# Mutating a minibinder against a Pseudomonas TetR/AcrR family protein

The target is a Pseudomonas protein containing the C-terminal domain of a TetR/AcrR family transcriptional regulator. Its binding site is a mostly helical surface bordered by loops, and the binder is an 85-residue miniprotein.

Target sequence: AGCQQSFAPQALLEGVEGSVEDQLMAVGTSLLRTLLRPDVSSIEAMVMADKTSHNALSKRHYEAGAAHVIADIDALLRQLHAKALLNVPDPLQAARLFAALFKGSDLLMIARFDQARAEDEIESYCRSAVAMFIAAHGRSDHAG

Starting binder sequence: SERIRRKLEKVKELVKETKRALREGNLSRAAKYYKQAFRIYQEIVRDVEEEPSEENEELEEEAEEAVDEAYKELADFIYRGPKKQ

Co-folded model of the target and the binder:
Amino acid sequence: AGCQQSFAPQALLEGVEGSVEDQLMAVGTSLLRTLLRPDVSSIEAMVMADKTSHNALSKRHYEAGAAHVIADIDALLRQLHAKALLNVPDPLQAARLFAALFKGSDLLMIARFDQARAEDEIESYCRSAVAMFIAAHGRSDHAG
Amino acid sequence: SERIRRKLEKVKELVKETKRALREGNLSRAAKYYKQAFRIYQEIVRDVEEEPSEENEELEEEAEEAVDEAYKELADFIYRGPKKQ
Repeated sequence: AGCQQSFAPQALLEGVEGSVEDQLMAVGTSLLRTLLRPDVSSIEAMVMADKTSHNALSKRHYEAGAAHVIADIDALLRQLHAKALLNVPDPLQAARLFAALFKGSDLLMIARFDQARAEDEIESYCRSAVAMFIAAHGRSDHAG
Repeated sequence: SERIRRKLEKVKELVKETKRALREGNLSRAAKYYKQAFRIYQEIVRDVEEEPSEENEELEEEAEEAVDEAYKELADFIYRGPKKQ
């Protein structure tokens, strides 16, 4: 098989060094690019829309996919918090919200009719999302 | 029933092809096979609802386990990635 972009978000996290912005950009762009792949997006849409699966199967799908992604982001945020590089008092919730910035992007809908446009906008979108996330988790100003 | 059993065999075949495609690093083919397997699994669920029996429920459970196994490998590939293509 040829060389594909096969980086998973969690594998990327293991090798990423740099500023908080660099690390979150690496995670966010990797996640959004992954979700924008037509083969990935079609599977996720099918699983999400399924009304016939048993509750147990829905739980297993979550555990195998989204839960892993969230757990890897949670681990990163805990490390950044411990190093005082971000103020993340609830890392699990912050991880869920961070992932949602990419899973909720309208670029996923745009990709259905204009994949090239969606891909062209990934970096700009992620930079804005990461900036907003960092701004929300900056160090507290204790002067107040 | 024999119809449900045939569908189960097809699900198992497609799951095998999904895993094979993932070993070859071909996510697009894996996704194609997985989607076909999942759709047939959905047919089995509906068939069992229309014709419930212990045998048919066991066939449904086998299909569910097969698609679950395939999805776990698919998700690992997507979100954890294999080393080297």

The site combines nonpolar residues (Val40, Ile43, Met46, Leu57, Ala64) with charged ones (Asp39, Glu44, Asp50, Arg60, Asp72) and several histidines. The binder meets it with helices 2 and 3. All structures and binding effects here are computed, not measured. Each variant is made from, and compared with, the best design so far, called the reference. Mutations always refer to the binder.

1. Y71K, in helix 3, is predicted to diminish binding. Tyr71 hydrogen-bonds to target Glu44 and rests against His61 and Ala64, whereas lysine touches target Val47 and His61 without that bond. The binder shifts, and its Tyr34 and Gln42 lose their hydrogen bonds to the target. A flexible, charged chain seems a poor substitute for a ring that helps seat both helices.

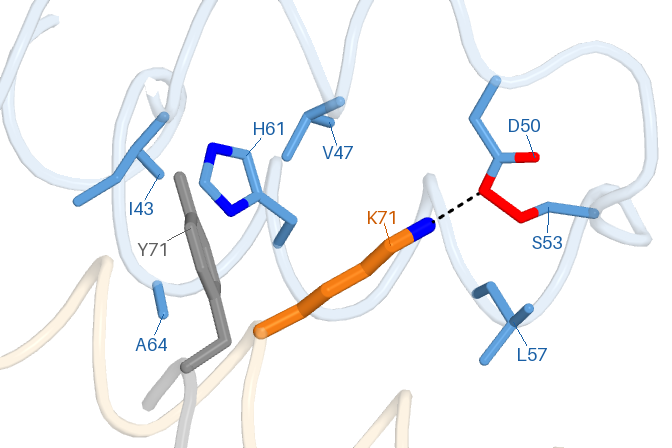
Y71K, with the old side chain in gray, the new one in orange and target residues, including Val47, His61 and Ala64, in blue. Here and below, any dashes link polar atoms that lie close in one sampled model; some don't hold up in repeat predictions, and the text doesn't count them.

2. S28Y with Y79T comes out far behind in the prediction. In the reference, the backbone of Ser28 in helix 2 hydrogen-bonds to target Asp39, while Tyr79 in helix 3 bonds to target Glu44 and lies against Gly65 and Val69. The variant cannot be placed reliably on the target, so added bulk at one position cannot be separated from lost bulk at the other.

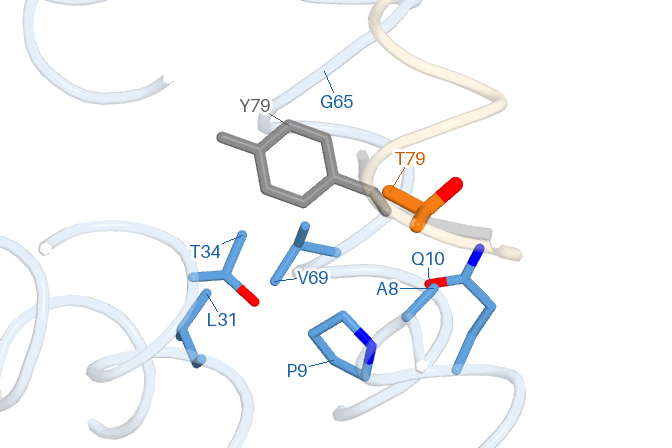
Y79T, with the variant laid onto the earlier design's pose, near target Leu31, Thr34, Gly65 and Val69.

3. S28F alone underperforms in silico. The backbone hydrogen bond to target Asp39 gives way to simple contact between phenylalanine and that residue. A large nonpolar ring is probably an unsuitable neighbor for a carboxylate, which favors water or hydrogen-bond donors.

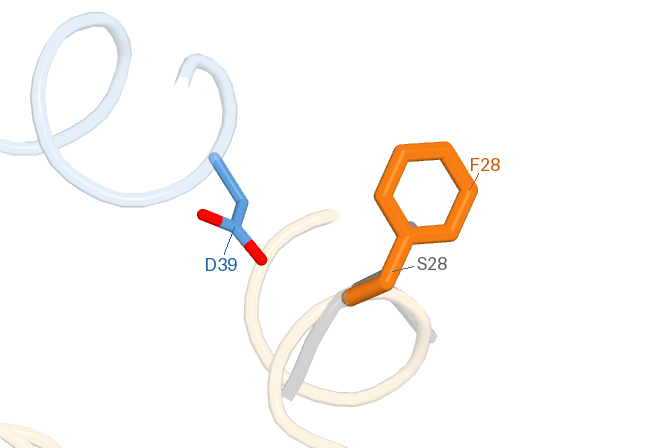
S28F beside target Asp39.

4. Y79E comes out behind in the prediction. Glutamate gives up the tyrosine's contacts with target Glu44, Gly65 and Val69 and only grazes His68. The binder moves, gaining a salt bridge from its Glu64 to target Arg60 but losing the one from its Arg80 to target Asp72. Both the missing ring and a negative charge near target Glu44 may contribute.

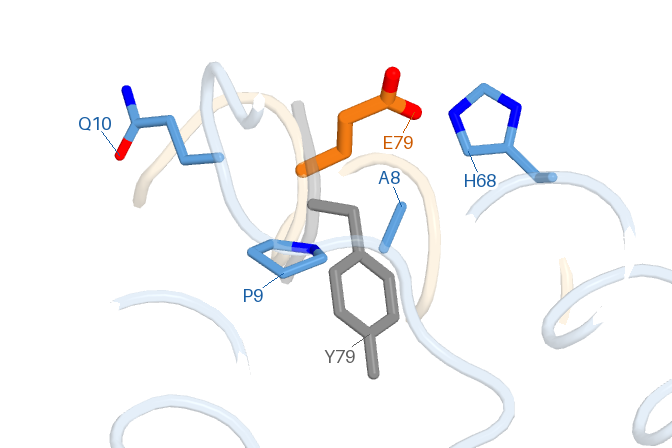
Y79E, with the old binder laid onto the new pose, near target Ala8, Pro9, Gln10 and His68.

5. Together, Y71F and R80N in helix 3 are predicted to diminish binding. Phe71 stays against target His61 and Ala64 but has no hydroxyl to offer Glu44. Asn80 scarcely reaches target Ser6 and His68, where arginine touched Gln10, hydrogen-bonded to His68 and paired with Asp72. The polar losses at either position could explain the decline.

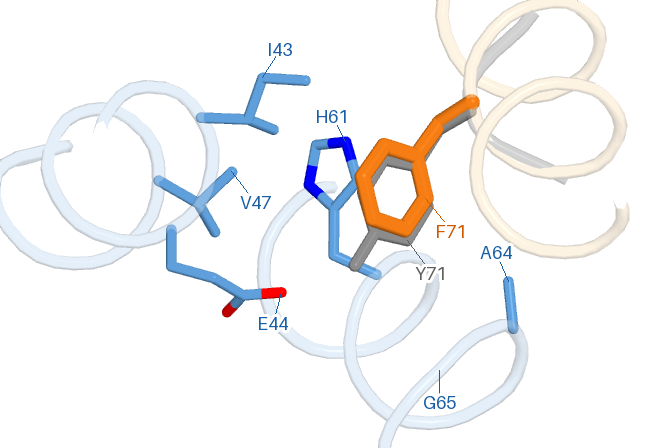
Y71F among target Glu44, His61 and Ala64.

6. The pair R46Y and L74P underperforms severely in silico, and its placement is uncertain. In the reference, Arg46 in helix 2 only brushes target Thr52, while Leu74 in helix 3 sits against target Ile43. Proline lacks the backbone hydrogen that a helix needs, making it the likelier cause, although neither mutation is tested alone.

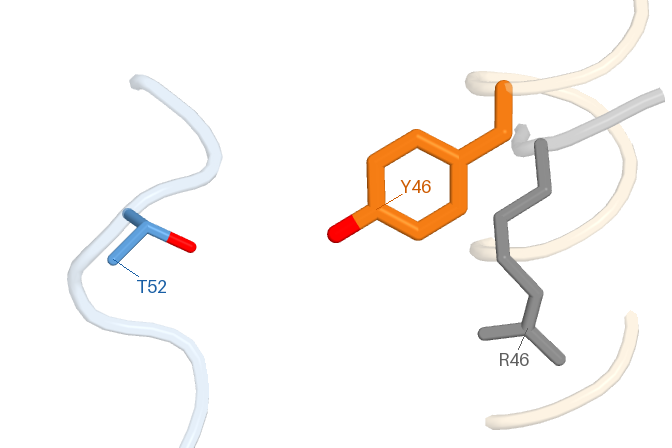
R46Y beside target Thr52.

7. L27V, in helix 2, leaves predicted binding about the same and is not kept. Leucine leans on target Asp39, while the shorter valine only skims Arg37 and Asp39. Binder Ser28 gains a hydrogen bond to target Asp39, and binder Lys35 settles against target Ser42, which may offset the loss.

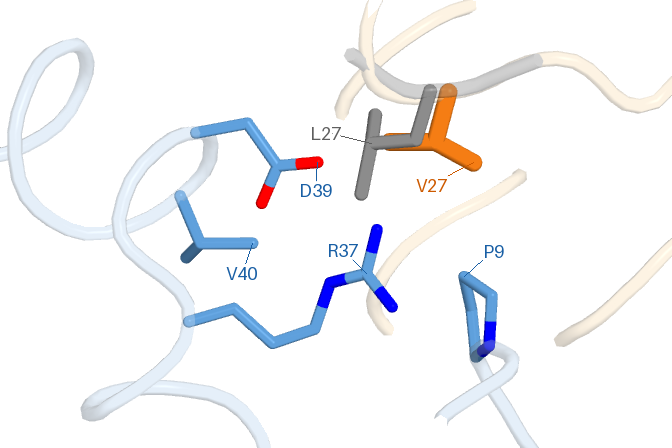
L27V near target Pro9, Arg37, Asp39 and Val40.

8. S28Q comes out level in the prediction, so the starting design remains the reference. Glutamine makes only glancing contact with target Asp39, and the backbone hydrogen bond is gone. Losing that bond is therefore unlikely to be the whole explanation for S28F, and a polar side chain appears easier to accommodate here than a nonpolar ring.

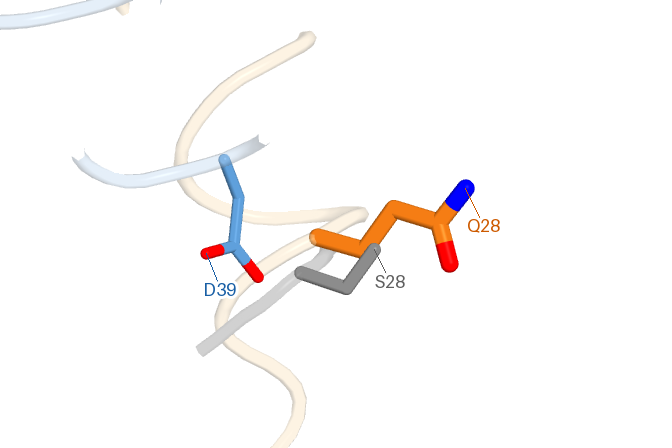
S28Q beside target Asp39.

9. Y34I, in helix 2, is predicted to diminish binding. Tyr34 lies against target Met46 and hydrogen-bonds to His61. No dependable arrangement emerges for the variant, so its contacts are unknown. Isoleucine keeps the nonpolar character, but it lacks the reach and the hydroxyl that presumably let tyrosine serve both partners.

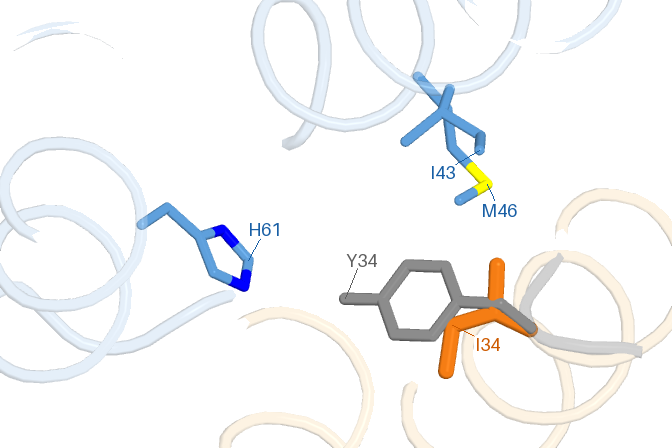
Y34I, with the variant laid onto the earlier design's pose, near target Ile43, Met46 and His61.

10. S28T is predicted to boost binding and becomes the reference. Threonine keeps the backbone hydrogen bond to target Asp39 and adds one from its side chain. Elsewhere, binder Asp68 gains contact with target Leu57, and binder Arg80 loses its salt bridge to target Asp72. Serine also has a hydroxyl, so the advantage may come from threonine's branch holding that group toward the carboxylate.

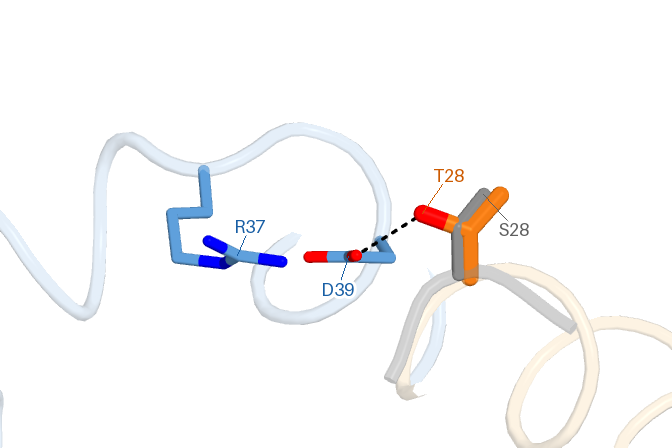
S28T near target Arg37 and Asp39.

11. A31M, in helix 2, falls far behind in the prediction. Ala31 already fits against target Asp39 and Ile43, and methionine extends that contact to Val40. Binder Leu27 loses touch with target Asp39, although binder Arg80 recovers its salt bridge. The contacts alone do not explain so large a drop; the longer chain may crowd a spot where the helices approach closely.

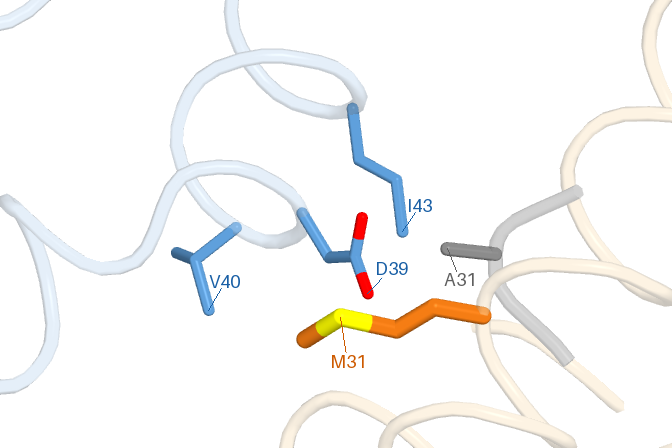
A31M among target Asp39, Val40 and Ile43.

12. Combining E64H and Y71K in helix 3 is predicted to diminish binding sharply. In the reference, Glu64 rests on target Leu57, and Tyr71 engages target Glu44, Val47, His61 and Ala64. The variant's position is too uncertain to assign contacts. Y71K is unfavorable alone in variant 1 and probably contributes here, while the effect of E64H is unresolved.

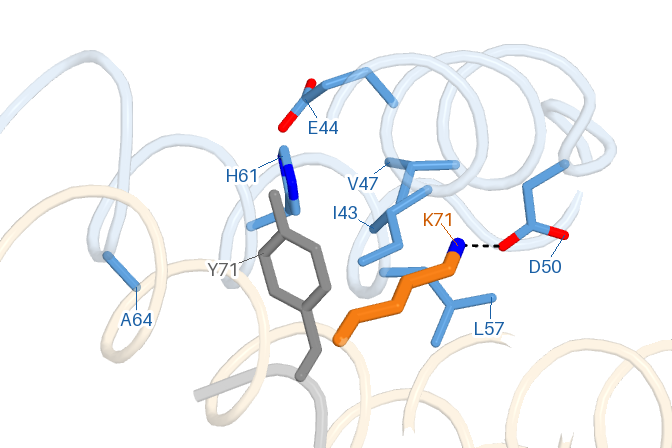
Y71K near target Glu44, Val47, His61 and Ala64.

13. E60Y with Y71S, both in helix 3, underperforms in silico. Tyr60 still touches target His54 but loses the glutamate's hydrogen bond to it. Ser71 hardly reaches target Leu57 and His61, forfeiting the ring's packing and the bond to Glu44. Despite some new contacts elsewhere, binder Phe38 also parts from target His61, and binder Gln42 loses its bond to target Asp50. This fits a need for a ring at position 71 without isolating it.

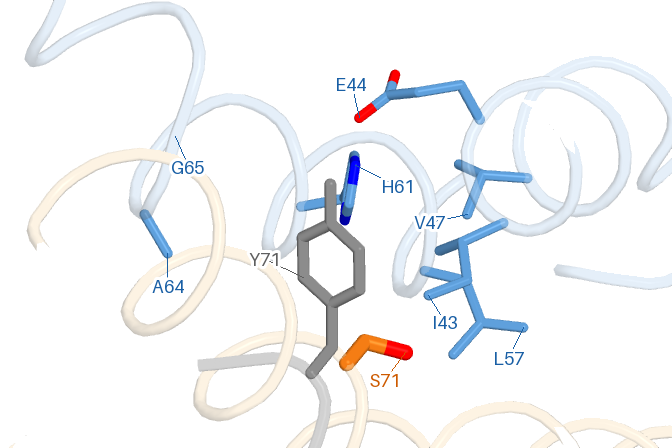
Y71S near target Glu44, Leu57, His61 and Ala64.

14. R80H, at the end of helix 3, outperforms the reference in silico and is carried forward with S28T. Arg80 by now only rests against target His68; histidine keeps that contact and hydrogen-bonds to target Asp72. Binder Leu27 and Phe77 both reach target Pro9, and binder Phe38 meets target Leu57, while binder Tyr79 loses its bond to target Glu44. The compact polar ring may let this end settle closer to the target's N-terminal loop.

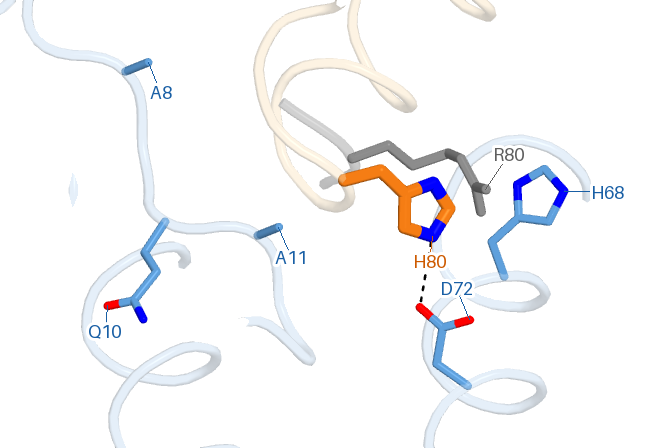
R80H near target Gln10, His68 and Asp72.

15. K32E with A75S comes out ahead in the prediction, and both join the reference. Position 32, in helix 2, makes no lasting target contact as either residue. In helix 3, Ser75 keeps alanine's contact with target Ala64 and adds a hydrogen bond to its backbone, while binder Thr28 gains a bond to target Ser6. The added hydroxyl offers the more visible explanation, but the charge reversal could also act through long-range electrostatics or helix stability.

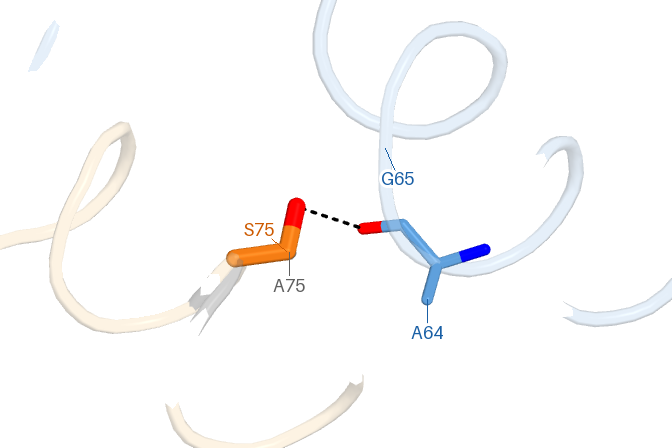
A75S beside target Ala64 and Gly65.

16. G81L, in the loop after helix 3, underperforms by a wide margin in silico. Glycine lightly brushes target Pro9 and Ala11, whereas leucine presses against Val69 and the binder shifts. Binder Tyr79 regains its bond to target Glu44, but the binder loses its Thr28 bond to target Ser6, its Ser75 bond to target Ala64 and its Leu27 contact with target Pro9. Glycine's small size or backbone freedom may be what permits those interactions.

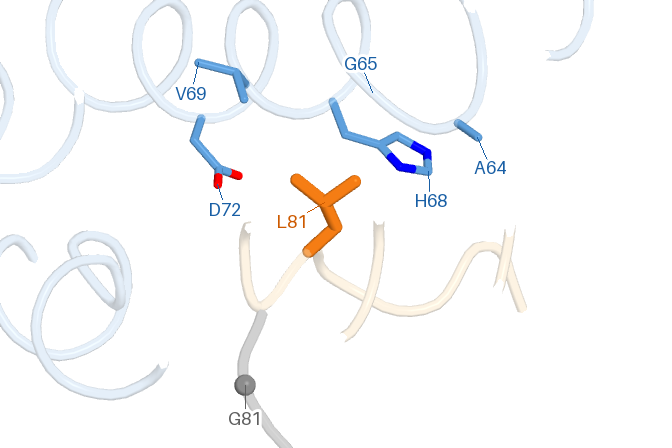
G81L, with the old binder laid onto the new pose, near target His68, Val69 and Asp72.

17. I78F, in helix 3, is predicted to diminish binding greatly. Isoleucine sits against target Val40, and phenylalanine touches both Val40 and Ile43. Binder Lys35 and Tyr71 also gain contact with target Ile43, while binder Thr28 loses its bond to target Ser6. These changes do not readily account for the size of the drop, though the rigid ring may fit this patch less well than a branched chain.

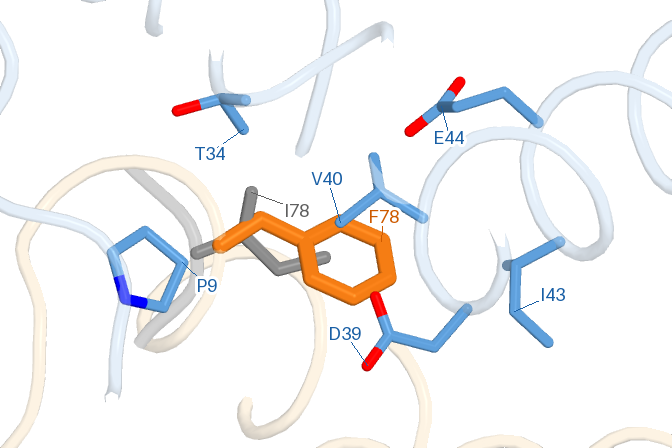
I78F near target Pro9, Val40 and Ile43.

The best design overall is variant 15, which carries S28T, K32E, A75S and R80H. It comes out far ahead of the starting design in the prediction, and its interface is modelled with confidence.

Final binder sequence: SERIRRKLEKVKELVKETKRALREGNLTRAAEYYKQAFRIYQEIVRDVEEEPSEENEELEEEAEEAVDEAYKELSDFIYHGPKKQ

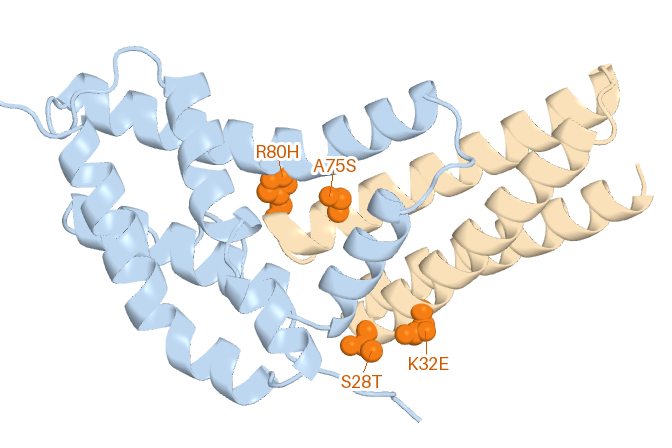
The final complex, with the target in pale blue, the binder in pale orange and the side chains changed by S28T, K32E, A75S and R80H as orange spheres.

The predictions favor a binder that covers the target's nonpolar surface with side chains of suitable size. Binder Ala31, Tyr34, Phe38, Leu74 and Ile78 together cover target Val40, Ile43 and Met46. Tyrosine is preferred over every replacement tried at binder positions 34, 71 and 79. In the final model, Tyr34 hydrogen-bonds to target His61, Tyr71 lies against target His61 and Ala64, and Tyr79 meets target Leu31, Thr34 and Val69. Neither Tyr71 nor Tyr79 retains its bond to target Glu44, suggesting that their packing is the more lasting contribution.

Around this core, the predictions favor compact hydrogen-bonding side chains: threonine at binder position 28 for target Asp39 and Ser6, and histidine at 80 for target His68 and Asp72. Serine at 75 suits the backbone of target Ala64, although its benefit is seen only together with K32E. The predictions disfavor added bulk at binder positions 31, 78 and 81, an aromatic ring at 28 and probably proline within helix 3. Extra contacts do not by themselves improve predicted binding on this surface, which appears to reward close fit and well-placed hydrogen bonds.